A minibinder for ureidoglycolate hydrolase

The binder covered a patch of strands and adjoining loops on ureidoglycolate hydrolase from Hyphomicrobiales. This surface offered aromatic and aliphatic side chains, along with a strand edge open to backbone hydrogen bonding.

Target sequence: MSLPPLASAALAPFATLVRAEGGKFTTIPAVLEPGDVPGQHAFAVLCPQPVDPQAISIGFLERHPHSTQTFVPLKVGRWLVLLAPTLADGAPDLANIRAFLAGPEDAVCIHRNVWHAGLTVLDRPAEVGMMMWRSAAGPAADGIVFELKTPIVLSV

Starting binder: MRLVVDVDKISENKFEVYIVVERRKLLFELDGYKSLEEVDEFVKQFPGYVKEDLGDGKWRYSN

Backbone model:
Amino acid sequence: MSLPPLASAALAPFATLVRAEGGKFTTIPAVLEPGDVPGQHAFAVLCPQPVDPQAISIGFLERHPHSTQTFVPLKVGRWLVLLAPTLADGAPDLANIRAFLAGPEDAVCIHRNVWHAGLTVLDRPAEVGMMMWRSAAGPAADGIVFELKTPIVLSV
Amino acid sequence: MRLVVDVDKISENKFEVYIVVERRKLLFELDGYKSLEEVDEFVKQFPGYVKEDLGDGKWRYSN
């Protein structure tokens, strides 16, 4: 089973593919606008261990009502972008999950309040920059989690 | 991979702040900074980064 490659049109309206244009420095405006709640811009370098690409298992999805979340590959191979639309009652639309294989040159901005899987890397230990708005009330105030009764299982 | 934080003072209460990812040729603009003190507080999240005053209302934080 293979996942489709990351493409801008396929990510809309849930996320934005971010790449430099024409080999030139490209300014990405307002990626981290101040959130609509008190807080501050947050940046971290995440250093996840890879998971087995033949046995990817996603046990929960999350969304951040008050923040975009941008991942910038610093040192990474392939990584998973998994998104879901939101149903009218706020739950993720598990029938319309969108999953993509991202590469080392792909930065992705997940839009505010979009259901997504946590950062999942495949080939090697990675370093990924993460940018978002951190609510002053703490991460639980902007982290809504949906536990999956049956894990989403993928193979690439 | 080199990450740099570049800062331009635009006016008394407006500072443009960029996270610069040089290998990707991307500058991520952070909005909402009104003082250099607020920028200093943000950059504490970058371990070991040192502030350089470039003059003319410009600063660079790097490691």

Every structure and every gain or loss in binding came from computation, and none was checked by experiment. Each trial made several swaps in the working design, meaning the best binder up to that point. Residues belong to the binder unless assigned to the target.

Trial 1. K25G and F46Y had a positive predicted effect, and both entered the working design. In strand 3, K25 had lain against target G23, K24 and F25. Glycine gave up those contacts but kept the backbone pairing with target T26, while E22 settled against target F25. In its loop, Y46 still rested on target F43 and added a hydrogen bond to that residue's backbone. Either swap could have supplied the gain.

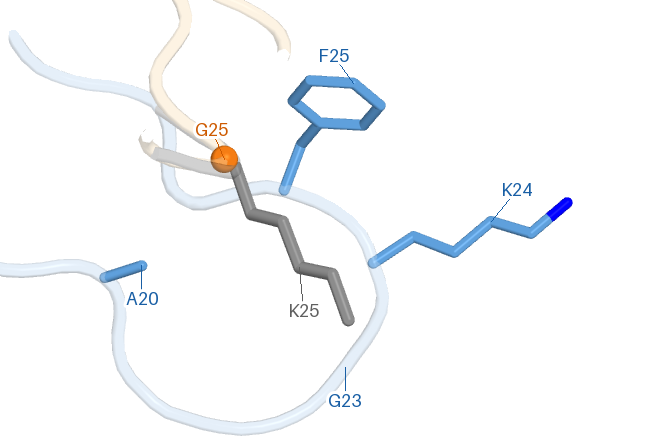
K25G beside target G23, K24 and F25, with the old side chain gray, the new residue orange and the target blue. Each close-up shows one of several predicted models, with close polar atoms joined by dashes; the text goes by what most predictions agree on, which may be fewer bonds.

Trial 2. For F28W and F42S, the predicted effect was strongly negative. F28, in strand 3, had sat among target I28, A30, T70, V72 and M131, while F42, in the helix, had covered target H41 and F43. The variant could not be placed reliably. Tryptophan may have crowded the first site, or serine left the second uncovered.

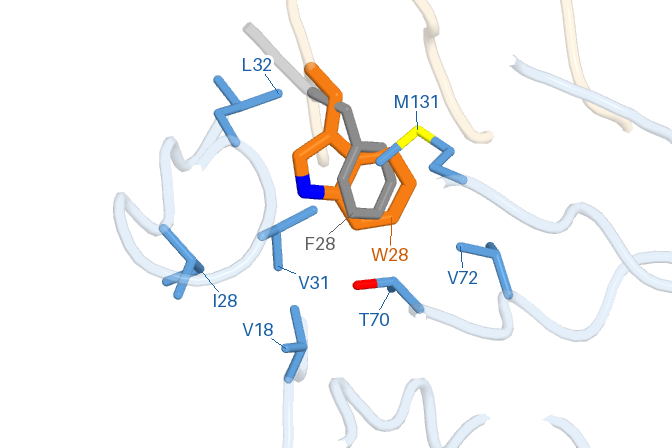
F28W among target I28, T70, V72 and M131.

Trial 3. Swapping in L3K and E22R had a strongly negative predicted effect. L3, in strand 1, had touched target F43, V45 and L74, whereas lysine found no lasting partner. R22 preserved its loop's contact with target F25, so a charge facing the nonpolar patch at position 3 seemed the likelier problem.

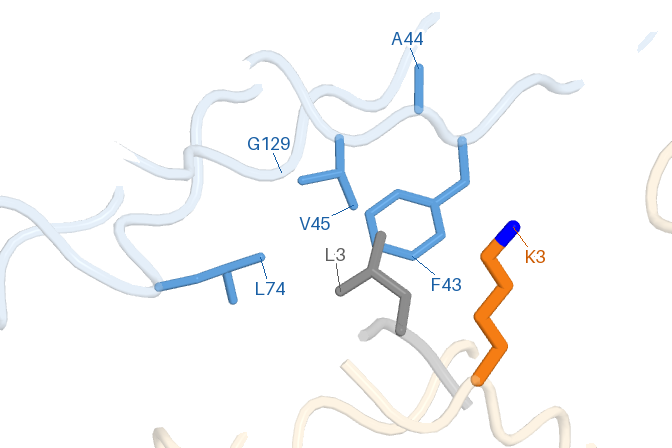
L3K near target F43, V45 and L74.

Trial 4. G25Y came with F42L, and the predicted effect was sharply negative. G25 had paired with target T26, and F42 had lain against the rings of target H41 and F43. Losing that aromatic packing may have mattered, but no dependable complex emerged to show the new contacts.

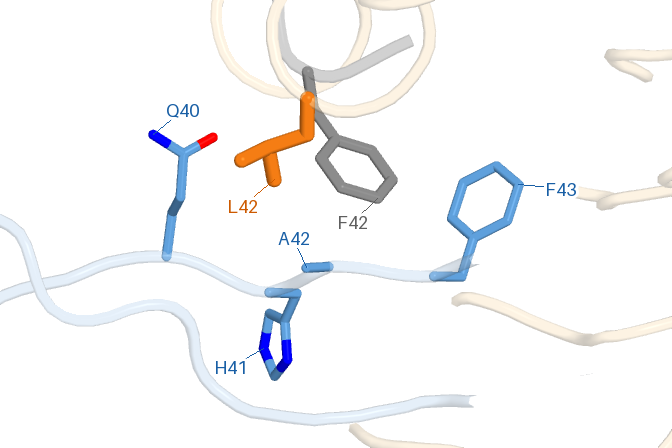
F42L overlaid on the working design's pose, near target H41 and F43.

Trial 5. The predicted effect of R24M, G25Y and Q45W was negative. Loop residue R24 had hydrogen-bonded to the backbone of target P73 and P104 and formed a salt bridge with target E105. Methionine offered only packing there, although R23 took over the backbone bonds. Y25 reached target K24 and F25, and in the helix, W45 traded hydrogen bonds with target Q40 and R134 for contact with target F43 and V45. The added bulk apparently did not repay the losses.

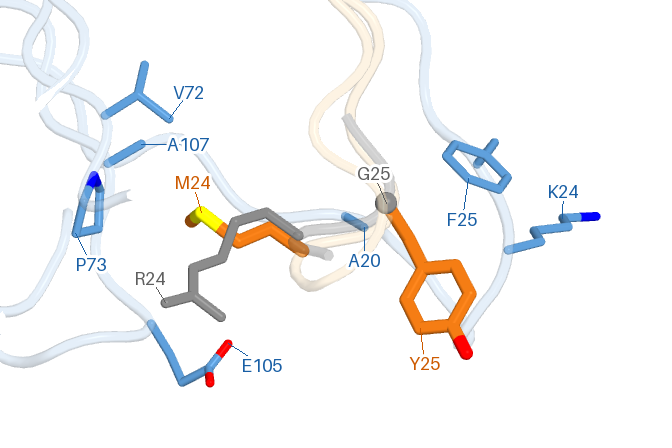
R24M and G25Y with target K24, F25, P73 and E105.

Trial 6. Together, I19Q, D31Q and Y46F produced a large negative predicted effect. I19, in strand 2, had nestled against target F43 and M131, loop residue D31 had hydrogen-bonded to target H41, and Y46 to target F43. No trustworthy placement was found for the variant. Burying a polar glutamine at position 19 was one plausible cost.

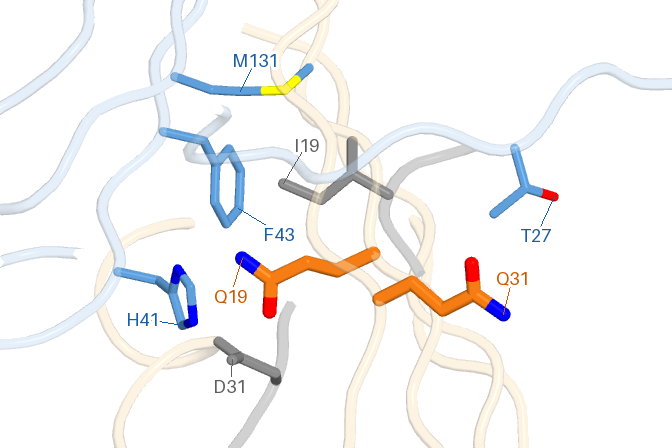
D31Q and I19Q overlaid on the working design's pose, near target H41, F43 and M131.

Trial 7. With R24H and F28L, the predicted effect was strongly negative. Histidine kept the bond to target P73 but lost the one to target P104 and the salt bridge. L28 still met target I28 and M131 and reached target L32, but let go of target A30, T70 and V72. Leucine probably filled this hydrophobic site less fully than the ring had.

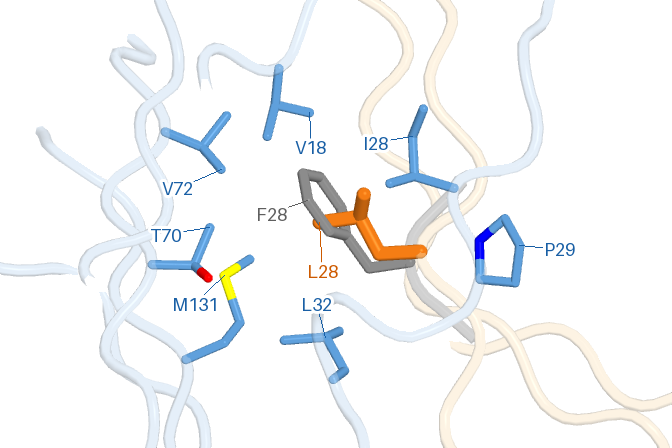
F28L among target I28, L32, V72 and M131.

Trial 8. L27F and D31L proved strongly negative in predicted effect. L27 had lain over target F25 and T27 in the paired strand, and D31 had held target H41 through both backbone and side chain. Leucine cannot make the side-chain bond, but the modelled complex was too uncertain to establish a cause.

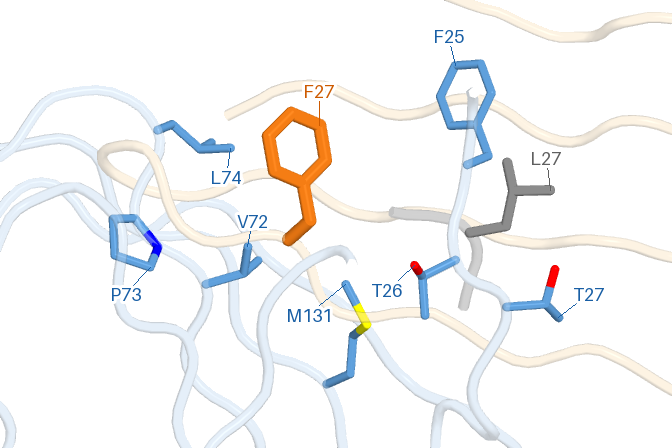
L27F overlaid on the working design's pose, near target F25, T26 and T27.

Trial 9. L27Y, E29A and L30V had a large negative predicted effect. Y27 lost the backbone bonds that leucine had made to target T26 and I28. Position 29 shifted its pairing from target I28 and A30 to target A30 and L32, and V30 retained only target H41. G25 also came unpaired, suggesting that strand 3 had slipped along the target's edge.

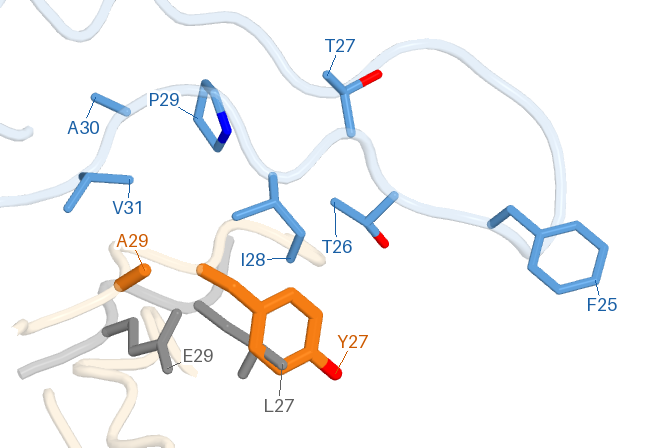
L27Y and E29A along target F25 through V31.

Trial 10. The predicted effect of F28M with L30N was strongly negative. F28 had occupied the hydrophobic site around target I28, and L30 had touched target A30 and H41. The variant's position remained unresolved. A flexible chain in place of the ring, plus an amide in place of leucine, may have eroded strand 3's nonpolar face.

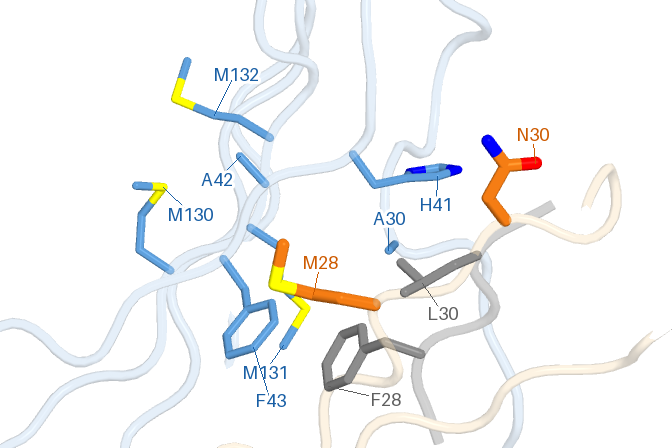
F28M and L30N overlaid on the working design's pose, near target A30, H41 and M131.

Trial 11. R24L, L27R and Y46F gave a positive predicted effect, and all three were carried forward. L24 rested against target P73 and E105, while R23 inherited the bonds to the backbone of target P73 and P104. R27 kept the strand pairing and added a hydrogen bond to target T27, whose hydroxyl suits a polar neighbor. F46 gave up tyrosine's hydrogen bond but stayed on target F43, so that bond appeared dispensable here.

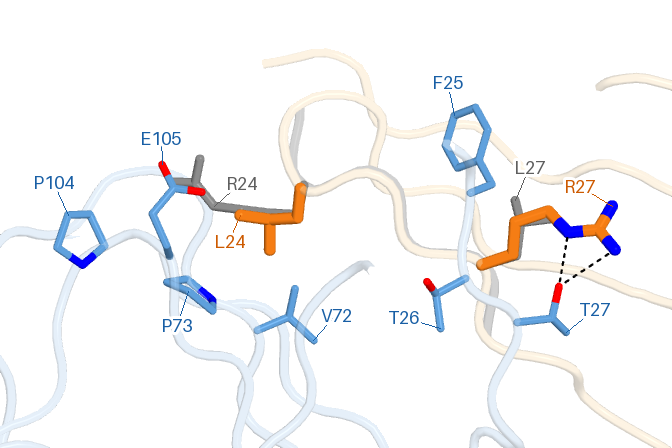
L27R and R24L with target T27, P73, P104 and E105.

Trial 12. For R2N and V4Y, the predicted effect was positive, and both joined the working design. Neither old residue had made steady contact. N2, in the opening loop, only grazed target L74, and Y4, in strand 1, only brushed target F25. V21 and E22 gained packing on those same target residues, respectively. The benefit may have been indirect, since the swapped residues' own contacts explained little.

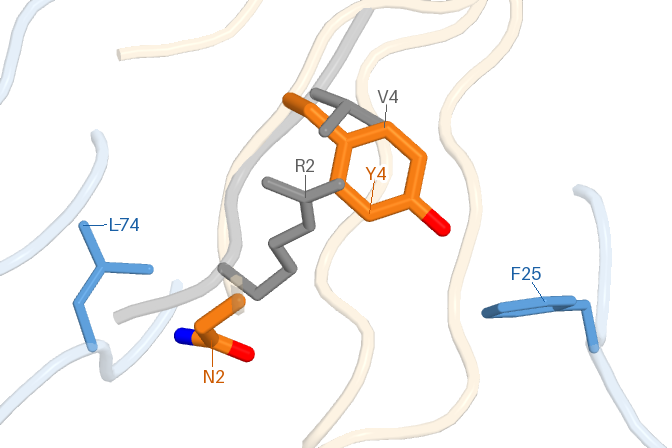
R2N and V4Y near target F25 and L74.

Trial 13. Combining L26I and F28L had a sharply negative predicted effect. In strand 3, position 26 exchanged target V18 and T26 for target R19. L28 held only target I28, losing target V18, A30, V72 and M131. As in trial 7, leucine seemed too small for this site, though isoleucine's different branching may have contributed.

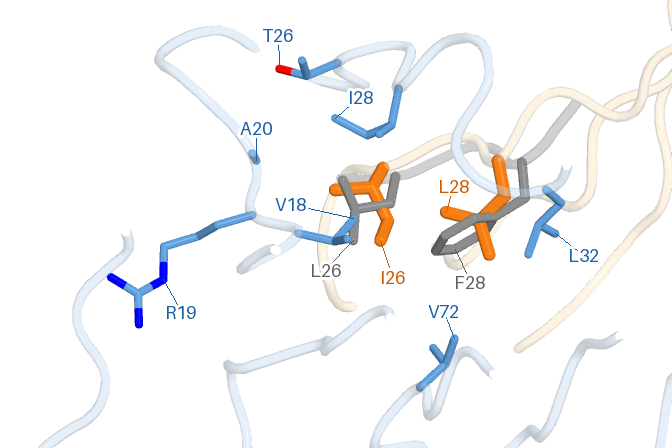
L26I and F28L among target V18, R19, A20 and I28.

Trial 14. R27I, D31A and F42S were strongly negative in their predicted effect. I27 remained paired but lost both the packing and the hydrogen bond with target T27. A31 kept its backbone bond to target H41, while S42 lost that histidine and touched only target F43. The side-chain losses at 27 and 42 were therefore the more visible suspects.

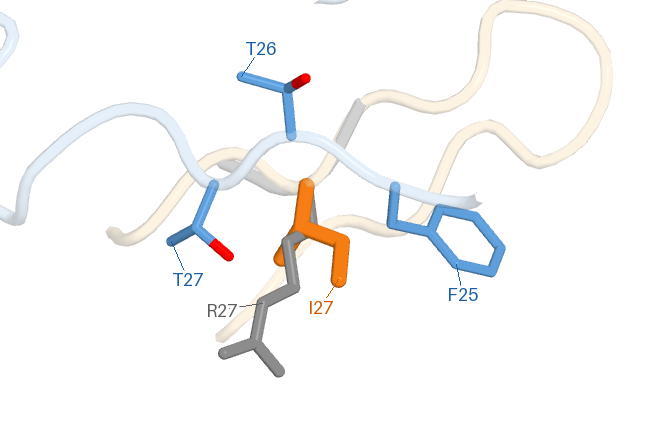
R27I beside target F25, T26 and T27.

Trial 15. The predicted effect of R23L and R27Q was about neutral, and the working design stayed unchanged. Glutamine, also long and polar, reproduced arginine's contacts, including the hydrogen bond to target T27. L23 dropped the bonds to target P73 and P104, suggesting that they mattered little or that Q27 offset their loss.

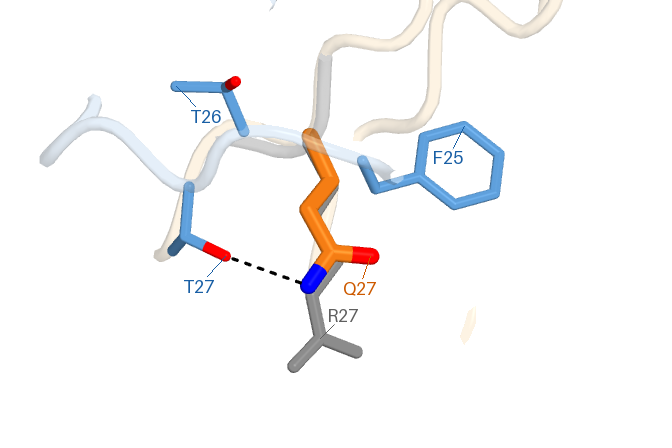
R27Q beside target F25, T26 and T27.

Trial 16. I19V and L24N yielded a negative predicted effect. Valine, though smaller, still reached target F43 and M131. Asparagine only skimmed target P73 and E105, where leucine had packed, and R23 lost its bond to target P73. A short polar side chain probably suited that proline surface less well.

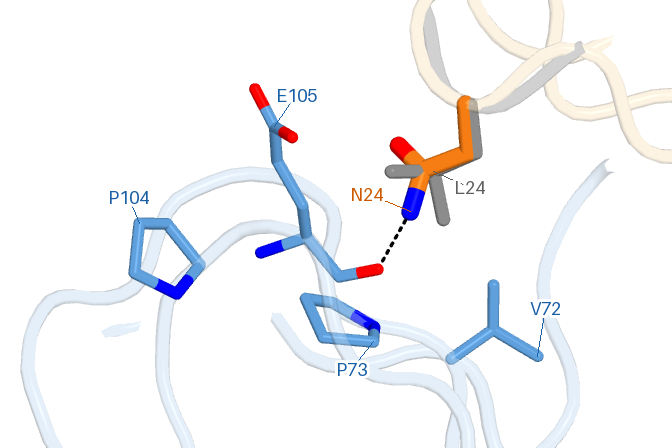
L24N near target P73, P104 and E105.

Trial 17. With R27K, L30F and Q45R, the predicted effect was negative. Lysine lacked the hydrogen bond to target T27, and R45 kept the bond to target F43 but lost target H41 and A42. F30 extended to target F43 and M131, yet I19 lost target M131, and Y33 and F42 lost target H41. The larger ring may have displaced its neighbors.

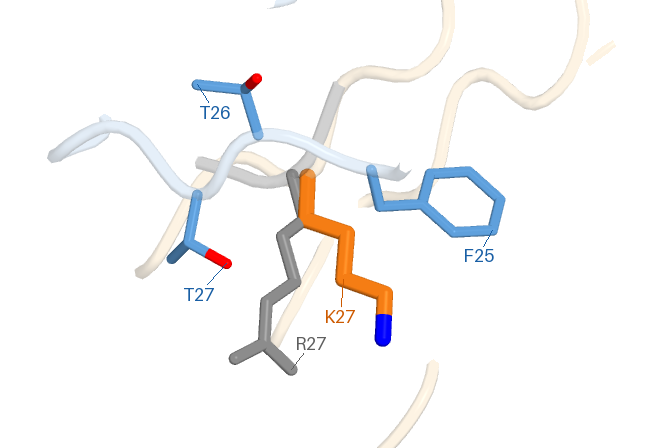
R27K beside target F25, T26 and T27.

The best design overall came from trial 12 and was predicted to be far better than the start. It carried R2N, V4Y, R24L, K25G and L27R, with position 46 back at phenylalanine.

Final binder: MNLYVDVDKISENKFEVYIVVERLGLRFELDGYKSLEEVDEFVKQFPGYVKEDLGDGKWRYSN

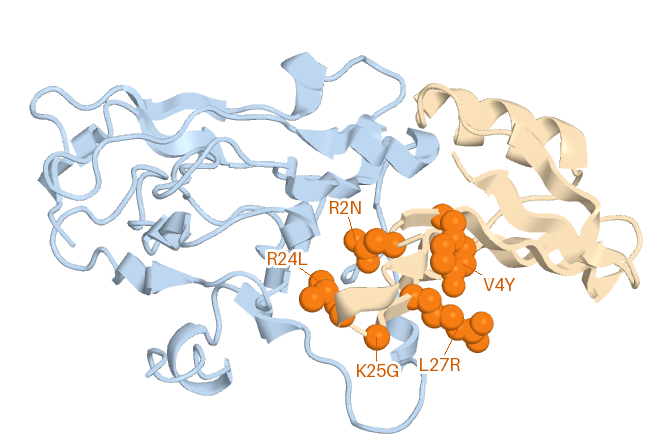
The final complex, with the target pale blue, the binder pale orange and side chains that differ from the start as orange spheres.

Because swaps always came in groups, the preferences at single positions remain inferences. The predictions favored a binder whose strand 3 paired with target T26, I28 and A30 through positions 25, 27 and 29. Glycine sufficed at 25, and arginine or glutamine at 27 supplied a hydrogen bond to target T27. They also favored hydrophobic cover around that strand: L26 and F28 by target V18, L24 on target P73, L30 and F42 on target H41, and L3, I19 and an aromatic residue at 46 around target F43.

Every variant that replaced F28, D31 or F42 fared far worse. The predictions also argued against charged or small polar side chains at the hydrophobic positions, added bulk at 30 or 45, and swaps that shifted the strand pairing.